User: The target is an RNA-binding S4 domain protein, with this sequence: MIKFKLEGEFIPLIQLLKATALVQSGGEAQTVVEDGLVKYNGTVDYRKRLKVRVGDVIDFMGQKITVI

The starting binder is an antibody Fv: VH: QVQLVQSGAEVKKPGSSVKVSCKASGGSLRNHLISWVRQAPGQGLEYLGEVYVAYNVANYNKKFKGRVTITADKSTSTAYMELSSLRSEDTAVYYCARDSDKDPDSFVPFEYWGQGTMVTVSS VL: DVVMTQSPLSLPVTLGQPASISCRSSQSLLDRNGDTYLNWFQQRPGQSPRRLIYKVSNRDSGVPDRFSGSGSGTDFTLKISRVEAEDVGVYYCMQSFGEPDTFGQGTKLEIK

This is the structural model for those sequences.
């Protein structure tokens, strides 16, 4: 369980994955979203520019990010 | 009203690098994406990548394979695009653009555009 | 990469006549949430591009209502109900669903 403190209104999904170090390289975040490996509040989400807000839960292959 | 002002035209030699700036006035870039595209003379538009300004985290078109670096400085409301190992086919007008506030669920890019920066690569 | 194919590439139009531009994507632009990520841009001679329409049919602020977008899946259309002199320029469709974002080749609209 990763807790990510959001210091604004929202963050794009792919940037959140990079900011939490769940992915390591430039294209990796985009690839995992395109491949359907990321769930947004329990449902697979393919939107690379999804706005993620406080209270959202992102799940990448069983690793959960709770946005606080 | 947000305006994006880009740095001036550049003439570069093959093998060198160029860094183009994109500065916002009339608003903050903190919660916004700045995207970059280019347009070769007489040609269409090609996406290079984008940066989320608040966290200075970028995503790139894989075609440019580490030749492009896109960064942001939230304190000055400025984004930068640097292209290295320049070739003549990199001659183009380079544009920055900011996302919309119009969609609550997703960032929608390319609402506000900079004026463009001509980069000419010639020996 | 998602390939965006526009037709026609050149569109001479009589002033006041309707105009229609097609755009086809090599794959569906519809996500699971029901959103379709197809956008239209206008570039007047010597100017930066300007977004006209986002997500198929949503007209941006300040875009005249003579511009409309439609379509679904892989096939999309930009229509101008009555072409005015200021509409001269190049029109691009763009998908923002797949990585990377990709543009069509452009359609040059001219008054004949």
């Amino acid at each position: 369980m990763i807790k990510f403190k959001l210091e604004g209104e929202f963050i794009p999904l792919i940037q959140l994955l990079k900011a939490t170090a769940l992915v390591q390289s430039g294209g990796e975040a985009q690839t995992v979203v395109e491949d359907g490996l990321v769930k947004y509040n329990g449902t697979v989400d393919y939107r690379k520019r999804l706005k993620v807000r406080v209270g959202d839960v992102i799940d990448f292959m069983g690793q959960k990010i709770t946005v606080i | 009203q947000v305006q994006l002002v880009q740095s001036g035209a550049e003439v570069k030699k093959p093998g060198s690098s160029v860094k183009v700036s994109c500065k916002a006035s009339g608003g903050s870039l903190r919660n916004h994406l700045i995207s970059w595209v280019r347009q070769a003379p007489g040609q269409g538009l090609e996406y290079l990548g984008e940066v989320y300004v608040a966290y200075n985290v970028a995503n790139y078109n894989k075609k440019f394979k580490g030749r492009v670096t896109i960064t942001a400085d939230k304190s000055t409301s400025t984004a930068y695009m640097e292209l290295s190992s320049l070739r003549s086919e990199d001659t183009a007008v380079y544009y920055c653009a900011r996302d919309s506030d119009k969609d609550p669920d997703s960032f929608v890019p390319f609402e506000y555009w900079g004026q463009g920066t001509m980069v000419t690569v010639s020996s | 990469d998602v390939v965006m194919t526009q037709s026609p590439l050149s569109l001479p139009v009589t002033l006041g006549q309707p105009a229609s531009i097609s755009c086809r994507s090599s794959q569906s632009l519809l996500d699971r949430n029901g959103d379709t990520y197809l956008n239209w841009f206008q570039q007047r001679p010597g100017q930066s591009p300007r977004r006209l329409i986002y997500k198929v049919s949503n007209r941006d602020s300040g875009v005249p209502d003579r511009f409309s977008g439609s379509g679904s899946g892989t096939d999309f259309t930009l229509k101008i109900s009555r072409v005015e002199a200021e509409d001269v320029g190049v029109y691009y469709c763009m998908q923002s669903f797949g990585e990377p974002d990709t543009f069509g080749q452009g359609t040059k609209l001219e008054i004949k």

Where does it sit on the target?

Reply: All the structures and changes in binding described here are computed, and no measurement confirms them. Binder residues carry HC or LC for the heavy or light chain, and unprefixed residues are the target's. Numbering is sequential along each chain rather than by an antibody scheme.

The HC covers a hydrophobic loop, Phe10 to Pro12, and reaches a helix bearing Ile14, Gln15 and Lys18. Both chains meet a basic loop that includes Arg47, Lys48, Arg49, Lys51 and Arg53. Each mutant is compared with the parent, the best design up to that point.

User: What happens with HC p.Arg30Glu and HC p.Asn59Ala?

Reply: The pair is predicted to be tolerated, with no real gain, so the parent stays. HC position 30 in CDR-H1 only grazes Glu7 with either charge. In CDR-H2, HC Asn59 rests against Ile14, whereas alanine just brushes Ile14, Gln15 and Gln30.

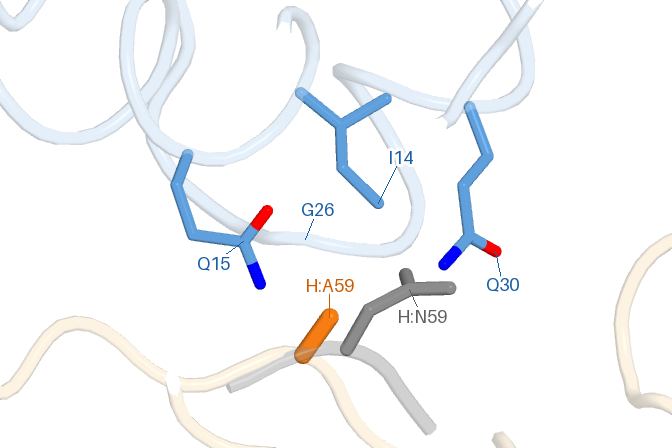
HC p.Asn59Ala is shown with the old side chain gray, the new one orange, and target Ile14, Gln15, Gly26 and Gln30 blue. Dashes in these pictures mark polar contacts in a single prediction; some don't hold up in repeat predictions, and the text doesn't count them.

User: And HC p.Tyr52Phe, HC p.Pro109Ile and LC p.Glu99Gln?

Reply: This mutant is predicted to boost binding and becomes the parent. Without the hydroxyl, HC Phe52 in CDR-H2 trades a hydrogen bond to the Phe10 backbone for packing against that residue, and still lies against Ile11, Pro12 and Gln15. HC Ile109 in CDR-H3 leans on Arg49, as the proline does. LC Gln99 in CDR-L3 stays against Gln30 but gives up the salt bridge to Lys48. A nonpolar ring may suit the hydrophobic loop, though no single mutation can be credited.

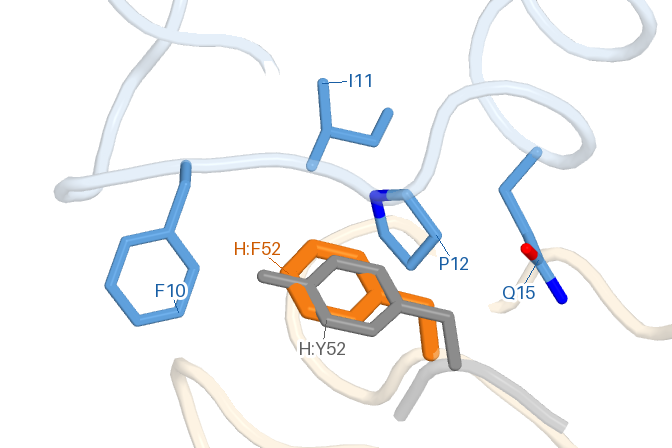
HC p.Tyr52Phe is shown with target Phe10, Ile11, Pro12 and Gln15.

User: What about HC p.Ala58Asp with LC p.Pro100Asp?

Reply: Together they are predicted to be advantageous, and both carry forward. HC Asp58 in CDR-H2 keeps the backbone hydrogen bond to Lys18 and adds a salt bridge to it. LC Asp100 in CDR-L3 lightly touches Gln30, where proline makes no lasting contact, and HC Phe52 comes off Phe10. The new charge pair is a plausible reason for the gain, but it is not tested alone.

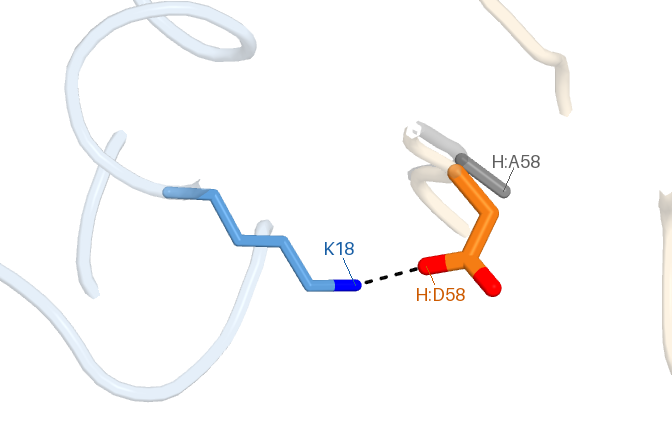
HC p.Ala58Asp appears beside target Lys18.

User: How do HC p.Asp58Lys and HC p.Phe107Met fare?

Reply: They are predicted to diminish binding sharply, and the parent is kept. HC Lys58 retains the backbone bond to Lys18 but replaces the salt bridge with a like charge. HC Phe107 in CDR-H3 spans both target loops, contacting Phe10, Ile11, Pro12, Arg49 and Lys51. Methionine keeps most of this, along with the backbone bond to Arg49, but loses Ile11.

Elsewhere, HC Phe52 regains Phe10, HC Leu33 leaves Pro12, and hydrogen bonds from HC Tyr55 to Lys5 and LC Gln99 to Gln30 disappear. Charge repulsion and loss of the ring could both contribute.

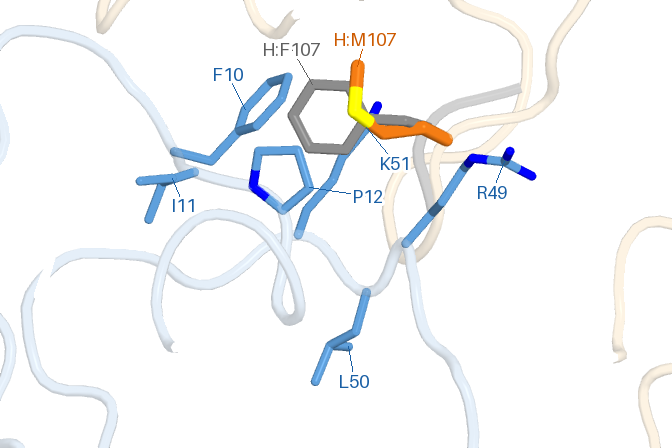
HC p.Phe107Met is drawn with target Phe10, Ile11, Pro12, Arg49, Leu50 and Lys51.

User: What about HC p.Leu33Thr with HC p.Phe107Tyr?

Reply: By the model, this mutant is far less likely to bind, so it is dropped. HC Leu33 in CDR-H1 sits against Pro12, which the smaller threonine hardly reaches. HC Tyr107 holds Pro12 and Arg49, backbone bond included, but no longer packs against Phe10, Ile11 or Lys51. HC Glu50 also loses its hydrogen bond to Gln15.

New packing by HC Asn31 on Glu9, HC Phe52 on Phe10 and LC Gln99 on Gly27 does not compensate. Both mutations bring a hydroxyl toward a hydrophobic patch, which probably accommodates them poorly.

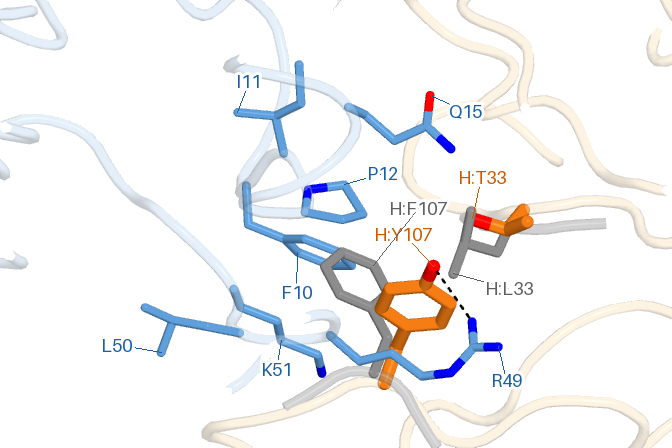
HC p.Phe107Tyr and HC p.Leu33Thr are shown with target Phe10, Ile11, Pro12, Gln15, Arg49, Leu50 and Lys51.

User: And HC p.Phe52Ile, HC p.Asp58Tyr and LC p.Asp35Glu?

Reply: The combination is predicted to be severely damaging, and none of it is kept. HC Ile52 reaches Pro12 and Gln15 but misses Ile11. HC Tyr58 preserves the backbone bond to Lys18 without the salt bridge. Either acid at LC position 35 in CDR-L1 only skims Arg47. Also lost are HC Leu33 against Pro12, HC Asn59 against Gly26, and the HC Tyr55 bond to Lys5. The HC mutations seem the likelier causes.

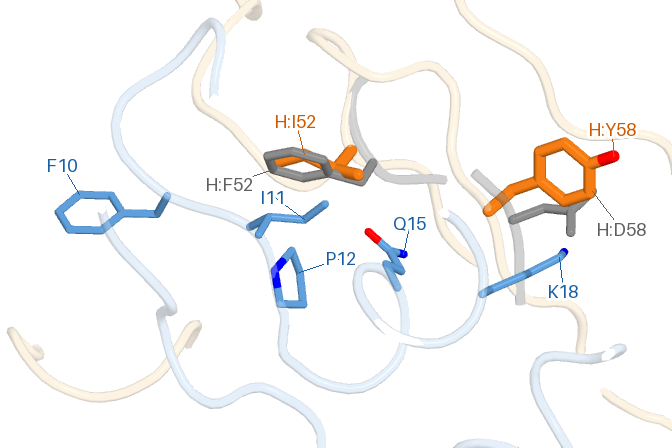
HC p.Phe52Ile and HC p.Asp58Tyr appear with target Phe10, Ile11, Pro12, Gln15 and Lys18.

User: What do HC p.Pro104Asp and HC p.Ser106Arg do?

Reply: They are predicted to be harmful, so the parent stands. In CDR-H3, the HC Pro104 backbone hydrogen-bonds to Arg53, while aspartate only brushes Lys51 and Arg53. HC Arg106, like serine, makes just glancing contact with the basic loop. Removing proline may loosen CDR-H3, and arginine may be unwelcome near so much positive charge.

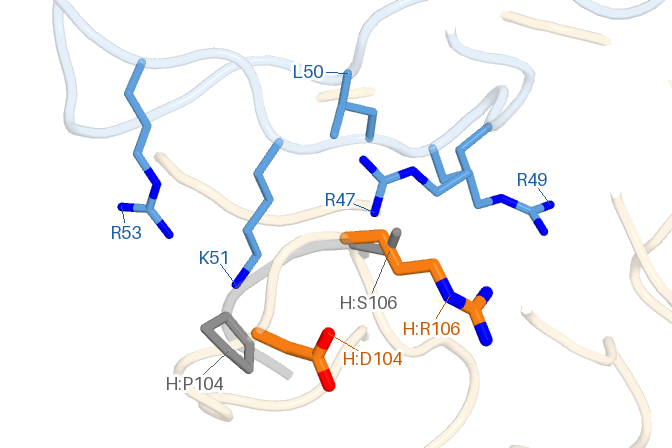
HC p.Ser106Arg and HC p.Pro104Asp are drawn with target Arg47, Arg49, Leu50, Lys51 and Arg53.

User: What about LC p.Leu29Phe alone?

Reply: It is predicted to be helpful and joins the parent. Neither side chain at this CDR-L1 position makes sustained contact with the target, but LC Tyr37 now settles against Arg47. The effect therefore seems indirect, perhaps through the larger ring adjusting the shape of its loop.

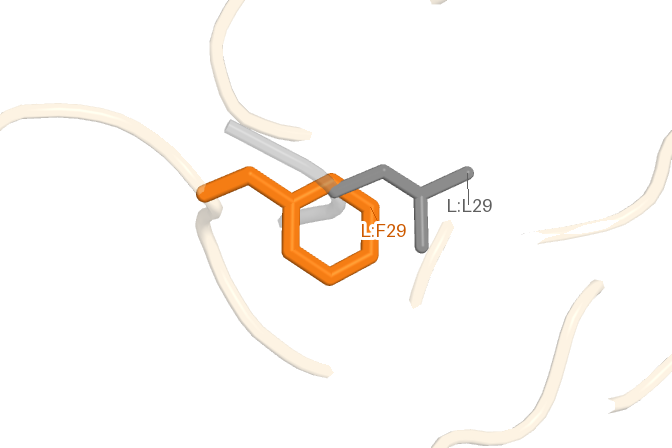
LC p.Leu29Phe is shown with no target residue close enough to draw.

User: And HC p.Ser106Gln with LC p.Arg32Ser?

Reply: This pair is predicted to diminish binding and is set aside. HC Gln106 packs against Arg47 and Arg49, which serine only grazes. In CDR-L1, however, LC Arg32 lies against Tyr46, and the short serine scarcely reaches it. The LC Asn33 bond to the Tyr46 backbone goes too, as does packing by LC Tyr37 on Arg47 and HC Leu33 on Arg49. A loosened CDR-L1 may outweigh the new contacts.

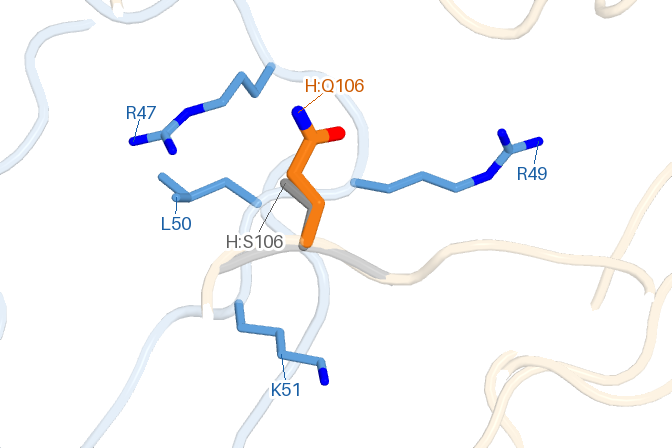
HC p.Ser106Gln appears with target Arg47, Arg49, Leu50 and Lys51.

User: How does HC p.Ser28Lys fare?

Reply: It is predicted to be harmless but no improvement, leaving the parent unchanged. Neither residue at this CDR-H1 position engages the target. HC Asn31 loses a hydrogen bond to the Glu9 backbone, apparently at little cost.

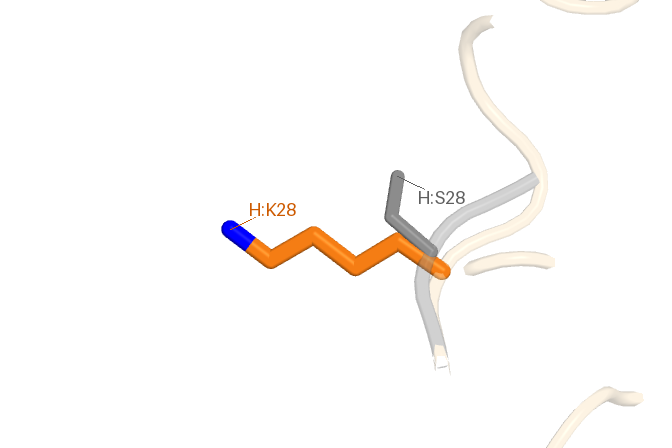
HC p.Ser28Lys is shown without target residues, as none lies close enough.

User: What about LC p.Arg32Gly, LC p.Asp35Ser and LC p.Asp101Leu?

Reply: The model makes this mutant less likely to bind, and it is not kept. LC Gly32 gives up the packing against Tyr46, and LC Ser35 loses a faint contact with Arg47. LC Asp101 in CDR-L3 forms salt bridges with Lys48 and Arg49, whereas leucine merely brushes Arg49.

The LC Phe97 backbone gains a bond to Lys48, but HC Tyr47 loses its bond to Arg49, HC Asn59 leaves Ile14, and LC Tyr37 leaves Arg47. Lost charge pairing and weaker CDR-L1 packing are both plausible causes.

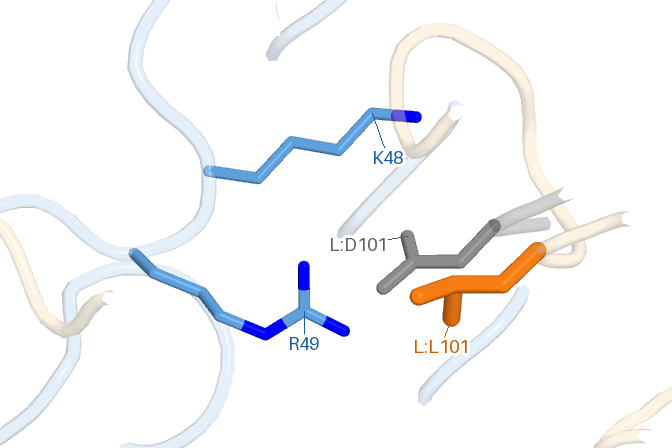
LC p.Asp101Leu is drawn with target Lys48 and Arg49.

User: And LC p.Asp35Tyr?

Reply: Predicted binding is about the same, so the parent stays. Tyrosine rests against Arg47, which aspartate hardly touches, yet the added contact brings no evident benefit.

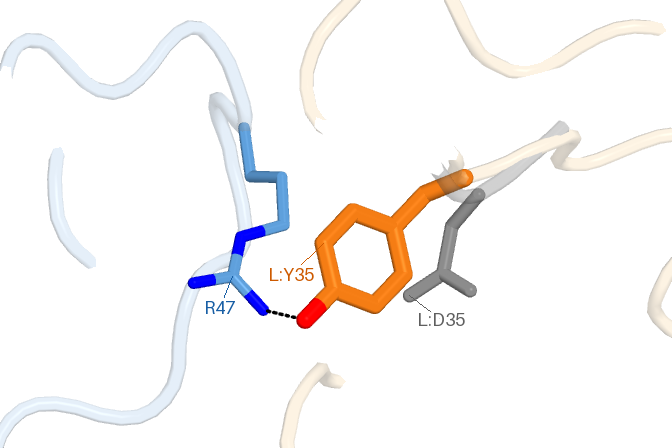
LC p.Asp35Tyr appears beside target Arg47.

User: What does LC p.Ser96Asp do?

Reply: It is predicted to be tolerated, without a gain, and is not adopted. Aspartate turns a marginal CDR-L3 contact into a salt bridge with Arg49, while HC Leu33 comes off Arg49 and HC Asn59 off Ile14. These changes may cancel, or Arg49, already paired with HC Glu50 and LC Asp101, may have little use for another acid.

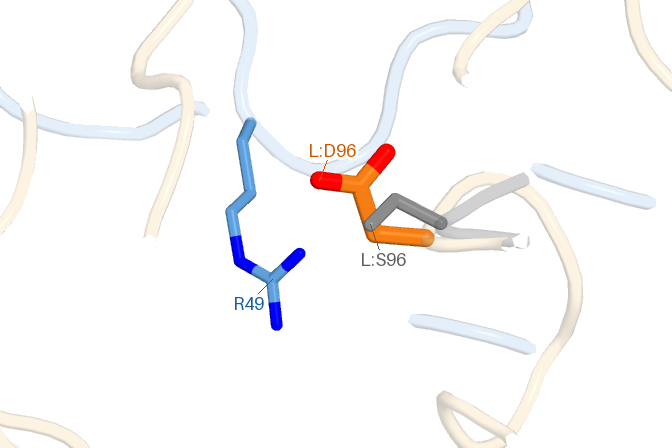
LC p.Ser96Asp is shown with target Arg49.

User: How about HC p.Ser106Gly?

Reply: Glycine is predicted to be harmless, with no advantage, so serine remains. Both only skim Arg49, Leu50 and Lys51, and glycine drops a faint touch on Arg47. The serine side chain seems to contribute little.

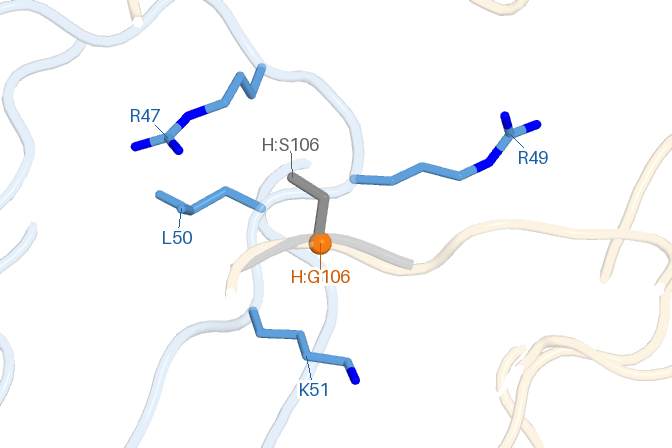
HC p.Ser106Gly is drawn with target Arg47, Arg49, Leu50 and Lys51.

User: And LC p.Arg32Lys?

Reply: By the model, this mutant is about as likely to bind as the parent, which is retained. Lysine lies against Tyr46 as arginine does. That fits a preference for a long side chain, although serine and glycine appear here only alongside other mutations.

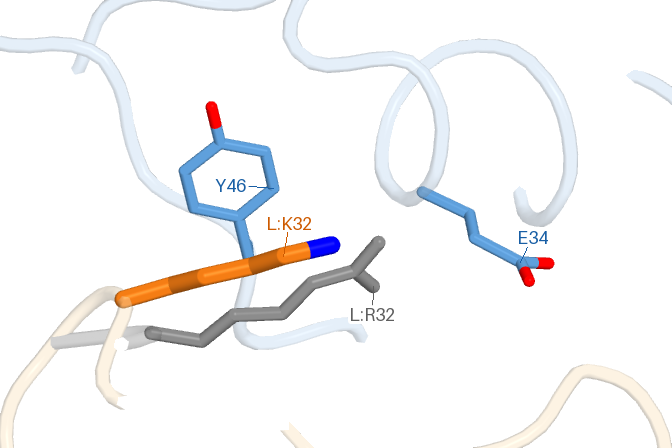
LC p.Arg32Lys appears with target Glu34 and Tyr46.

User: Which design is best overall?

Reply: The best is the current parent: VH: QVQLVQSGAEVKKPGSSVKVSCKASGGSLRNHLISWVRQAPGQGLEYLGEVFVAYNVDNYNKKFKGRVTITADKSTSTAYMELSSLRSEDTAVYYCARDSDKDPDSFVIFEYWGQGTMVTVSS VL: DVVMTQSPLSLPVTLGQPASISCRSSQSFLDRNGDTYLNWFQQRPGQSPRRLIYKVSNRDSGVPDRFSGSGSGTDFTLKISRVEAEDVGVYYCMQSFGQDDTFGQGTKLEIK

It carries HC p.Tyr52Phe, HC p.Ala58Asp, HC p.Pro109Ile, LC p.Leu29Phe, LC p.Glu99Gln and LC p.Pro100Asp. By the model, it is far more likely to bind than the starting Fv, and its interface is predicted with confidence.

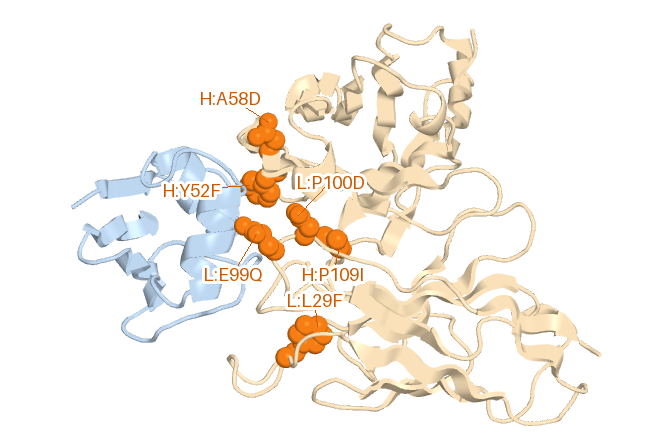
The final complex is shown with the target pale blue, the binder pale orange, and side chains that differ from the start as orange spheres.

User: What does this target want from a binder?

Reply: The predictions favor nonpolar side chains around Phe10, Ile11 and Pro12: phenylalanine at HC positions 52 and 107, and leucine at HC position 33. HC Tyr55, never varied, extends this patch to Phe4 and Leu6. They also favor acids facing the basic residues, with HC Asp58 at Lys18, HC Glu50 at Arg49, and LC Asp101 at Lys48 and Arg49. Support comes from the CDR-H3 backbone around HC Pro104, a long side chain at LC position 32 against Tyr46, and LC Phe29, the only gain traced to a single mutation.

The predictions disfavor mutants that replace the two HC phenylalanines, remove the acids at HC position 58 or LC position 101, replace HC Pro104, or put a small residue at LC position 32, though each warning rests on combined mutations. Simply adding contacts to Arg47 or Arg49 does not ensure better predicted binding.